The surface this binder covered was a helix rich in alanine and valine, edged with acidic side chains and flanked by a polar loop. It belonged to a DUF2690 domain-containing protein from Microbacteriaceae, and the binder was a 68-residue miniprotein with four helices.

Target sequence: MRSAAVDAAVAAALADAEAAAAAPGPRIAVENGMDPGLTECVDDSRTSAADSRVDNTLIEIRWSDACQAGWGRITRYDGLAMGNTVTIAIYPETAPDGPDRQEATEHDVQSAYTTLVVRPSSDTLLCAVGSFTVDGTRIDLGEPICT

Starting binder: VKLKDLEKAIKKLRKKKKKNPAEAEYFQKVIAFLRALKNGEDGDEAFERYLASLSPDRQRRIKRAVNR

Computed backbone of the complex, before any changes:
């Protein structure tokens, strides 16, 4: 059975597919594992997902439209950076443990970021997870954030 | 939308999928939606399943376009 609403849905899906087909690929070519700070990706980057978790520890996904790539960032605000670590990882939702996963663990710092992941397709979410330590105890930030 | 229009759209999407490997996964989601309609599935159920398969940004864009 067809209705005007179904006709509108078909038209919208086809128009969006045409827009995706006509969209340019990344304006700037980068590869998985590059340091975003050494690329032009930082020039148009923005936070595309963020959440404040336990002890106000912030987890973020940074995103560059020009590169079609993202990287994770973790920032602790508990004042306990010295003697402890932060860990941040980013990955395509379709392959969390795949070869494209990027991870960083840093000691004695308030904040760390991963190397970048190029988004496999325009409809693939990137997800990030993080953790930090306090006196040898690992504290996970919990569920991934995705964008 | 008529059955022959759905068949034409699916054929066109298959060509796009072959020409654009980076977006092939997305084009396949649109093909799956159109195939469900072609096969006589309920249009609202097929559309909701299609929407649920999409990224949040694309869901919002599609919903906006439908409501115009």
């Amino acid at each position: 059975m067809r209705s005007a609403a179904v006709d509108a849905a078909v038209a919208a899906a086809l128009a969006d597919a045409e827009a995706a087909a006509a969209a340019p690929g990344p304006r700037i070519a980068v590869e998985n594992g590059m340091d975003p700070g050494l690329t032009e990706c930082v020039d148009d980057s923005r936070t595309s997902a963020a959440d404040s978790r336990v002890d106000n520890t912030l987890i973020e996904i940074r995103w560059s439209d020009a590169c079609q790539a993202g990287w994770g960032r973790i920032t602790r605000y508990d004042g306990l950076a010295m003697g402890n670590t932060v860990t941040i990882a980013i990955y395509p939702e379709t392959a969390p443990d795949g070869p494209d996963r990027q991870e960083a663990t840093e000691h004695d710092v308030q904040s760390a970021y991963t190397t970048l992941v190029v988004r496999p397709s325009s409809d693939t979410l990137l997800c990030a997870v993080g953790s930090f330590t306090v006196d040898g105890t690992r504290i996970d930030l919990g569920e991934p954030i995705c964008t | 939308v008529k059955l022959k229009d759905l068949e034409k759209a699916i054929k066109k999407l298959r060509k796009k999928k072959k020409k654009n490997p980076a977006e092939a996964e997305y084009f396949q989601k649109v093909i799956a939606f159109l195939r469900a309609l072609k096969n006589g599935e309920d249009g609202d159920e097929a559309f909701e399943r299609y929407l649920a398969s999409l990224s949040p940004d694309r869901q919002r864009r599609i919903k906006r376009a439908v409501n115009r």

The binder's second helix lay along the target's helix from Val6 to Ala21, while polar side chains reached toward target Asp16, Glu18 and the loop around Asp123. Each mutant was made from the incumbent, the best design so far, and compared with it. All structures and binding effects here were predicted, not measured, and may be mistaken.

## Mutant 1: Leu37 and Arg61

L37I+R61L ranked worse. In helix 2, isoleucine kept leucine's contact with target Val6, but in helix 4, Leu61 only grazed target Asp16, where arginine had formed a salt bridge. The lost charge pair was the likelier cause, though neither swap was tested alone.

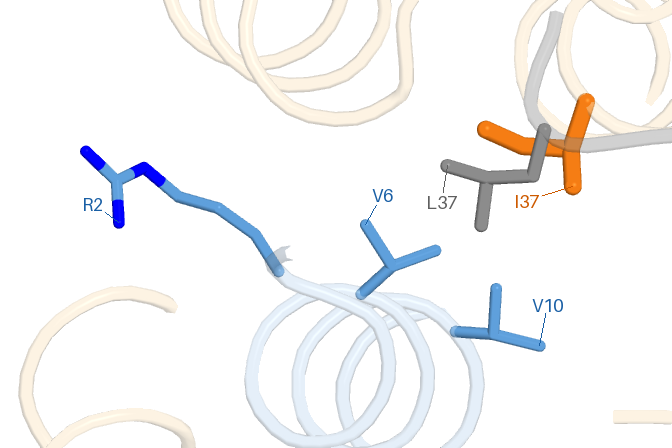
L37I near target Arg2, Val6 and Val10, with the old side chain gray, the new one orange and target residues blue. Only one of the repeated predictions is pictured each time, with dashes for its possible hydrogen bonds; a bond that most other predictions lack is treated as absent in the text.

## Mutant 2: three charged positions

E25K+K29I+R61Y ranked far worse, and the binder could not be placed reliably. Glu25 and Lys29 in helix 2 had engaged target Thr124 and Asp123, respectively. With Arg61 also gone, both target Asp16 and Asp123 lost a positive partner, a plausible cost.

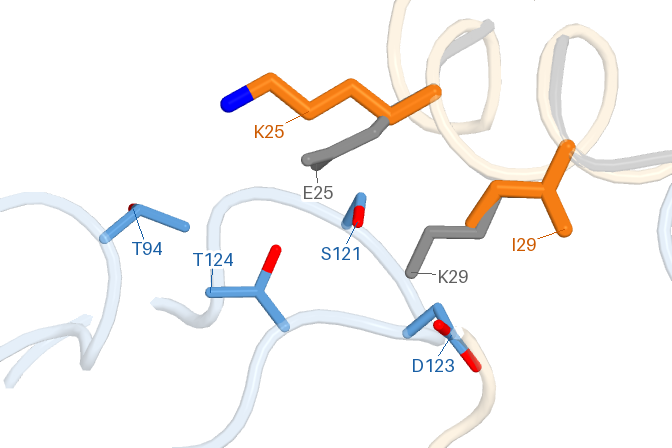
E25K+K29I overlaid on the earlier pose, near target Asp123 and Thr124.

## Mutant 3: Leu37, Ser53 and Pro56

L37Q+S53H+P56I was predicted to bind more weakly, with an uncertain pose. Leu37 had rested on target Val6 and Pro56 on target Leu125, while Ser53 had skimmed target Asp123. Polar glutamine may have suited valine poorly, or helix 4 may have missed the proline near its start.

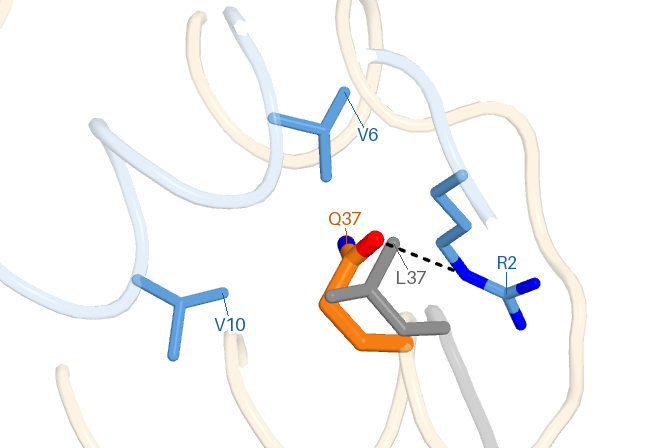
L37Q beside target Arg2, Val6 and Val10.

## Mutant 4: Tyr26, Gly43 and Asp57

Y26F+G43A+D57N ranked better and became the incumbent. Phe26, in helix 2, gave up tyrosine's hydrogen bond to target Asp16 but still covered that residue, Ala17 and Ala20. Ala43, like glycine, hardly met target Val6.

In helix 4, Asp57 had lacked a steady partner, whereas Asn57 hydrogen-bonded to the backbone of target Asp123 and leaned on target Leu125. Removing a negative charge near an aspartate may have helped. Elsewhere, binder Arg60 gained a salt bridge to target Glu93, and Lys29 lost its own to target Asp123.

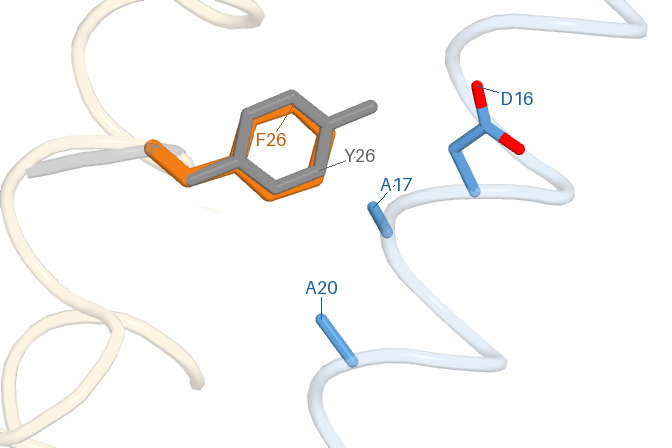
Y26F by target Asp16, Ala17 and Ala20, with the old binder overlaid on the new pose.

## Mutant 5: two rings and an arginine

F26L+Y50A+R58S ranked far worse and yielded no dependable complex. It removed the Phe26 ring, the helix 3 tyrosine covering target Ala13, and Arg58's salt bridge to target Asp123. Alanines barely protrude, so shorter binder side chains may have failed to reach them.

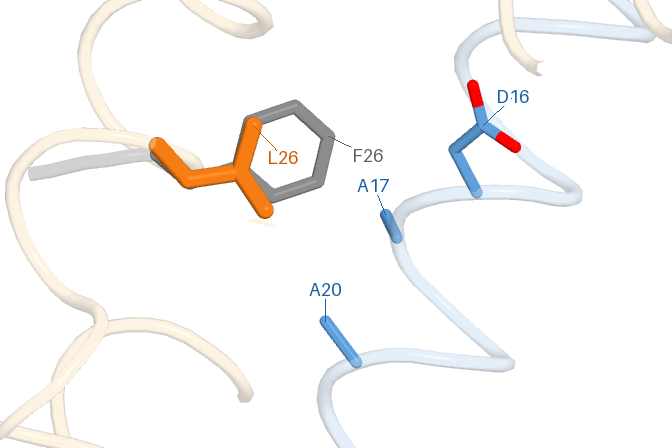
F26L overlaid on the earlier pose, with target Asp16, Ala17 and Ala20.

## Mutant 6: two lysines

Weaker binding was predicted for V1K+R60K. The terminal Val1 had touched target Asp7 and Val10, hydrogen-bonding to the aspartate through its backbone, and Arg60 had paired with target Glu93. Neither lysine found a lasting partner, although binder Lys2 picked up target Asp7. Keeping the positive charge at position 60 did not preserve its bridge.

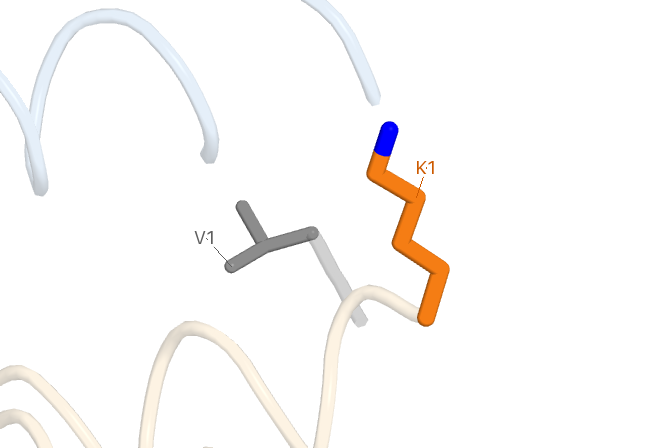
V1K, with the old binder overlaid on the new pose and no target residue near enough to draw.

## Mutant 7: Val30 and Arg60

V30F+R60D ranked far worse, leaving the pose unresolved. Val30 in helix 2 had sat against target Ala13, where a ring may have been too bulky. Aspartate at position 60 would probably have repelled target Glu93.

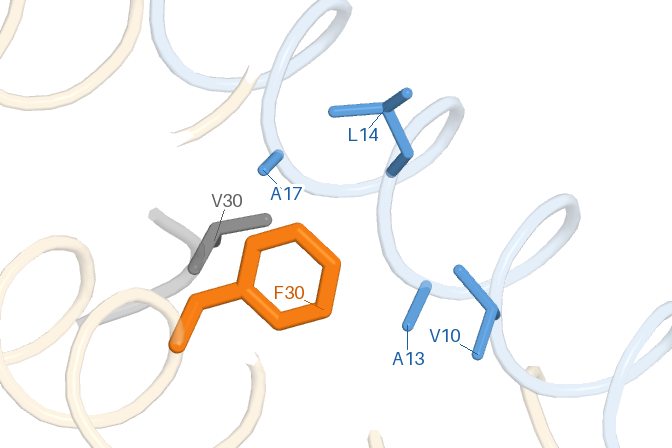
V30F among target Val10, Ala13, Leu14 and Ala17.

## Mutant 8: Lys16, Glu23 and Phe27

K16R+E23T+F27Y was predicted to bind far more weakly. Lys16 in helix 1 had paired with target Glu18. In helix 2, Glu23 had hydrogen-bonded to target Ser122, and Phe27 had covered target Ala17, Ala20 and Ala21. Threonine may have been too short, or tyrosine's hydroxyl awkward among methyl groups, but no reliable structure emerged to check.

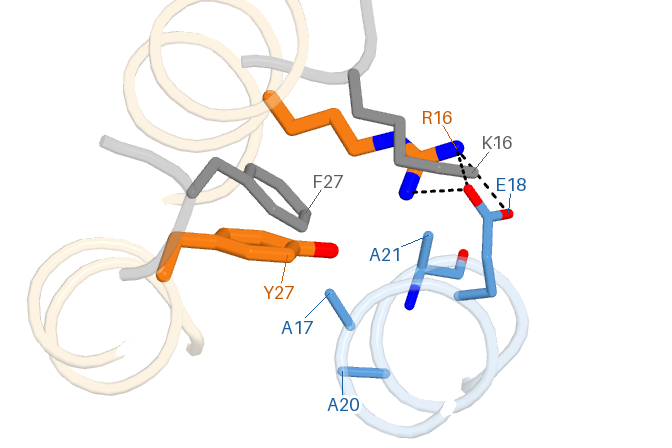
K16R+F27Y near target Ala17, Glu18, Ala20 and Ala21.

## Mutant 9: Ala43 and Gln59

A43V+Q59R ranked about the same and was not kept. Valine in helix 3 reached target Val6 more fully than alanine had, while position 59 still had no steady partner. Binder Arg58 also gained a bridge to target Asp16, yet the added contacts brought no clear benefit.

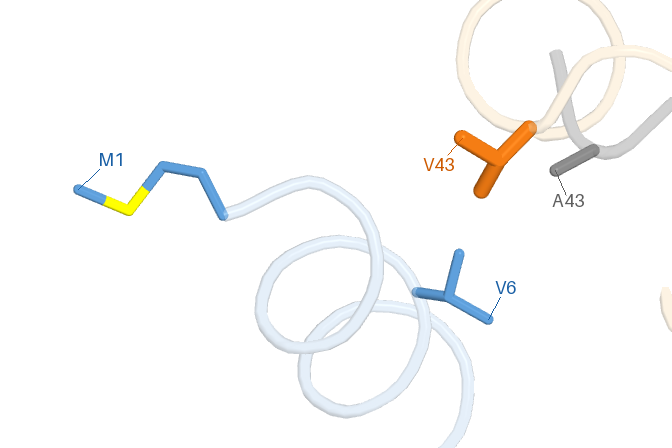
A43V beside target Met1 and Val6.

## Mutant 10: Glu23, Asn57 and Arg58

E23F+N57R+R58Q ranked far worse, with no trustworthy placement. All three original residues had held the target loop, through hydrogen bonds to its Ser122 and Asp123 and a salt bridge to the latter. Disturbing them together probably loosened that edge of the interface.

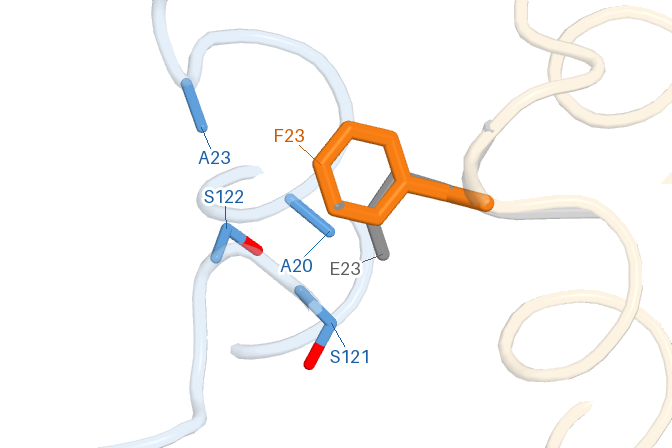
E23F overlaid on the earlier pose, near target Ala20, Ser121 and Ser122.

## Mutant 11: two methionines and an aspartate

L13M+E23D+A65M left the ranking essentially unchanged, so the incumbent stayed. Met13 firmed up contact with target Leu14 and Ala17, and Met65 with target Ala12, but binder Val30 and Val66 lost contacts, perhaps offsetting this. The shorter Asp23 retained the hydrogen bonds to target Ser122.

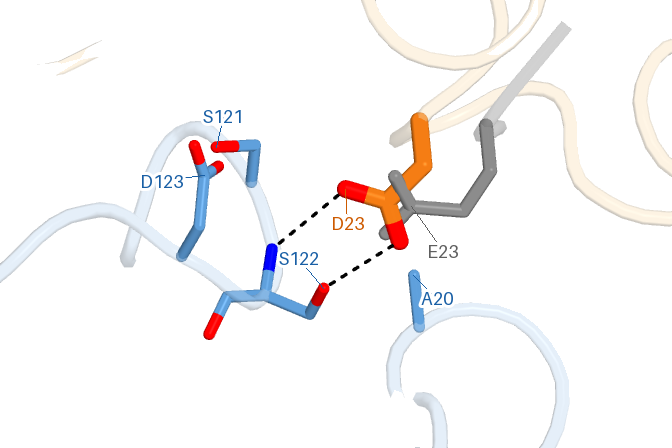
E23D beside target Ser121, Ser122 and Asp123.

## Mutant 12: two hydroxyl groups

A22S+V66T was predicted to bind more tightly, and both swaps were carried forward. Ser22 in helix 2 now brushed target Pro120 and Ser121. Thr66 in helix 4 only skimmed target Ala8, Ala9 and Ala12, where valine had sat against Ala9. Binder Arg58 settled against target Asp16, but these small shifts did not clearly explain the gain.

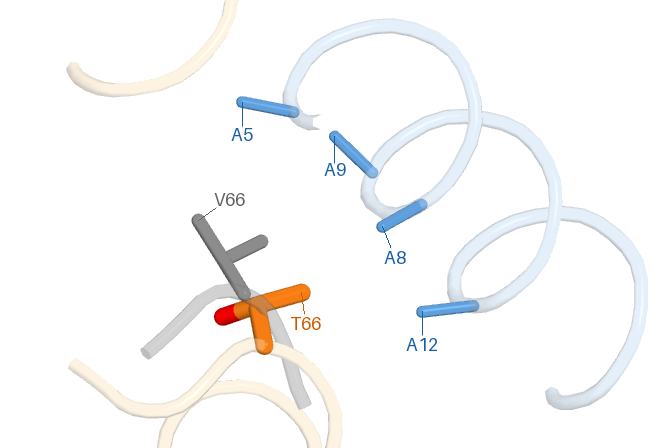
V66T near target Ala8, Ala9 and Ala12.

## Mutant 13: Phe27, Asn57 and Arg58

F27M+N57R+R58Q ranked far worse. Met27 kept target Ala20 and Ala21 but lost Ala17, suggesting that a flexible chain covered less of this patch than a ring. Arg57 still met target Leu125 but lacked asparagine's hydrogen bond, and Gln58 gave up salt bridges to target Asp16 and Asp123. Binder Arg60 also parted from target Glu93.

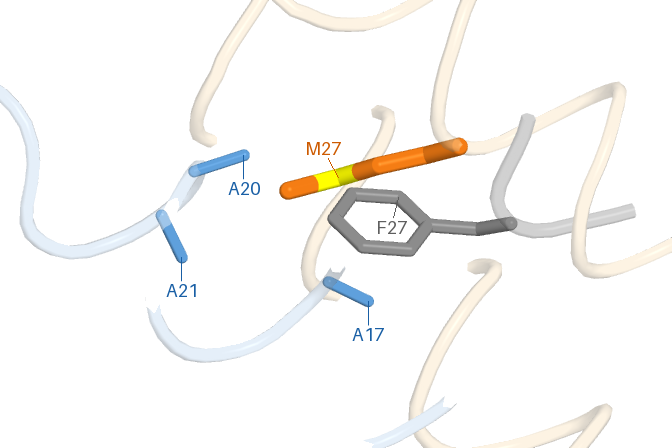
F27M with target Ala17, Ala20 and Ala21.

## Mutant 14: Lys16, Asn20 and Arg58

K16L+N20L+R58Q ranked better and took over as incumbent. Leu16 lost lysine's salt bridge to target Glu18 but stayed on target Ala21. It was joined there by Leu20, in the loop after helix 1, where asparagine had made only glancing contact. The leucines plausibly formed a nonpolar cover for that alanine.

Gln58 traded arginine's salt bridges for a hydrogen bond to target Asp16. Arg58 was therefore dispensable in this setting, which cast suspicion on the swaps that accompanied R58Q in mutants 10 and 13, including their shared N57R.

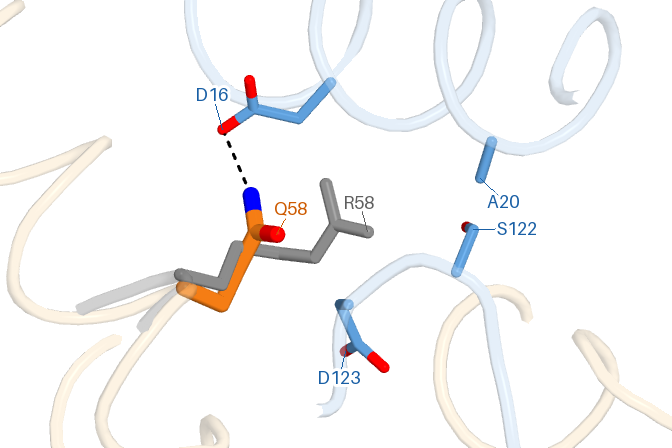
R58Q near target Asp16, Ser122 and Asp123.

## Mutant 15: Glu23, Phe27 and Arg60

Far weaker binding was predicted for E23F+F27I+R60K, whose pose was unreliable. Phenylalanine could not supply glutamate's hydrogen bonds to target Ser122, and isoleucine offered the target's alanines no flat ring. Lys60 may again have missed target Glu93.

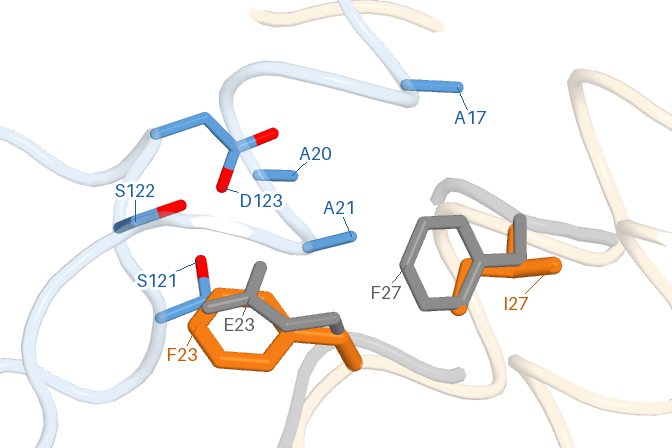
E23F+F27I overlaid on the earlier pose, near target Ala17, Ala20, Ala21 and Ser122.

## Mutant 16: Leu37, Arg61 and Ala65

L37Y+R61Q+A65E ranked far worse and gave no convincing complex. Leu37 had made a backbone hydrogen bond with target Arg2, and tyrosine may have crowded that spot. Gln61 removed a positive partner for target Asp16, while Glu65 added negative charge where alanine had grazed target Ala12.

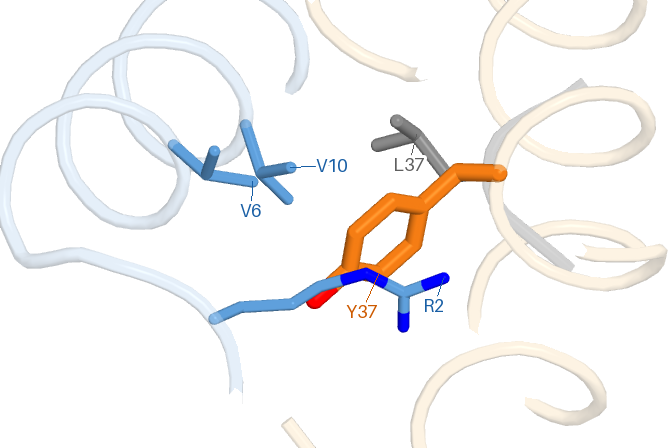
L37Y overlaid on the earlier pose, by target Arg2, Val6 and Val10.

## Mutant 17: Leu6 and Leu20

L6I+L20A ranked worse. Ile6 in helix 1 lost only a faint touch on target Arg2, whereas Ala20 no longer held target Ala21. Binder Val30 regained contact with target Ala13. The result fitted a useful role for Leu20, without isolating it.

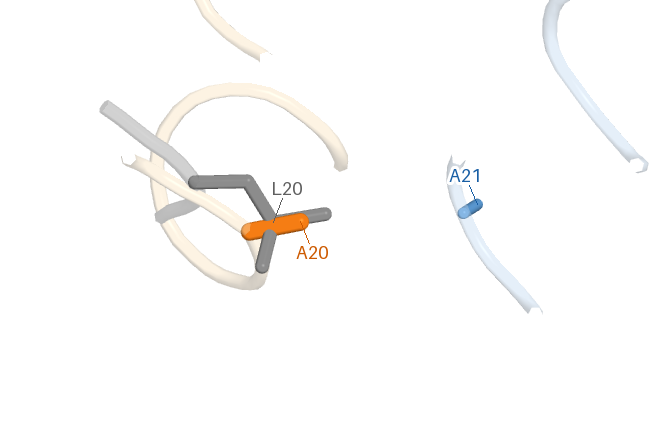
L20A near target Ala21.

## What this target wants

The best design was mutant 14, which ranked far better than the start and had a confidently predicted interface. It carried K16L+N20L+A22S+Y26F+G43A+D57N+R58Q+V66T.

Final binder: VKLKDLEKAIKKLRKLKKKLPSEAEFFQKVIAFLRALKNGEDADEAFERYLASLSPNQQRRIKRATNR

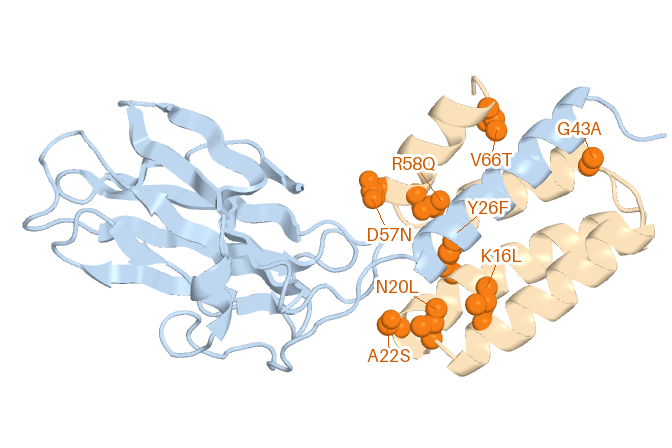
The final complex, with the target pale blue, the binder pale orange and side chains changed from the start as orange spheres.

Since swaps always came in groups, preferences at single positions remained inferences. Along the target helix, the predictions favored broad nonpolar side chains over small residues: binder Phe26 and Phe27 on the patch from target Ala17 to Ala21, with Leu16 and Leu20 at its end. Binder Phe33, Leu34, Phe47 and Tyr50 covered target Ala9, Val10 and Ala13, though of these four only Tyr50 was varied.

Around that core, they favored specific polar partners: an acid at binder position 23 for target Ser122, Asn57 for the backbone of target Asp123, Arg60 for target Glu93, and Arg61 with Gln58 for target Asp16. Other salt bridges proved expendable, including those from binder Lys16 and Lys29.

The predictions disfavored every mutant that replaced binder Phe27, Leu37, Arg60 or Arg61, even with a close chemical relative. They also went against mutants that shrank Leu20, Phe26 or Tyr50, or put a bulky ring at binder position 23 or 30.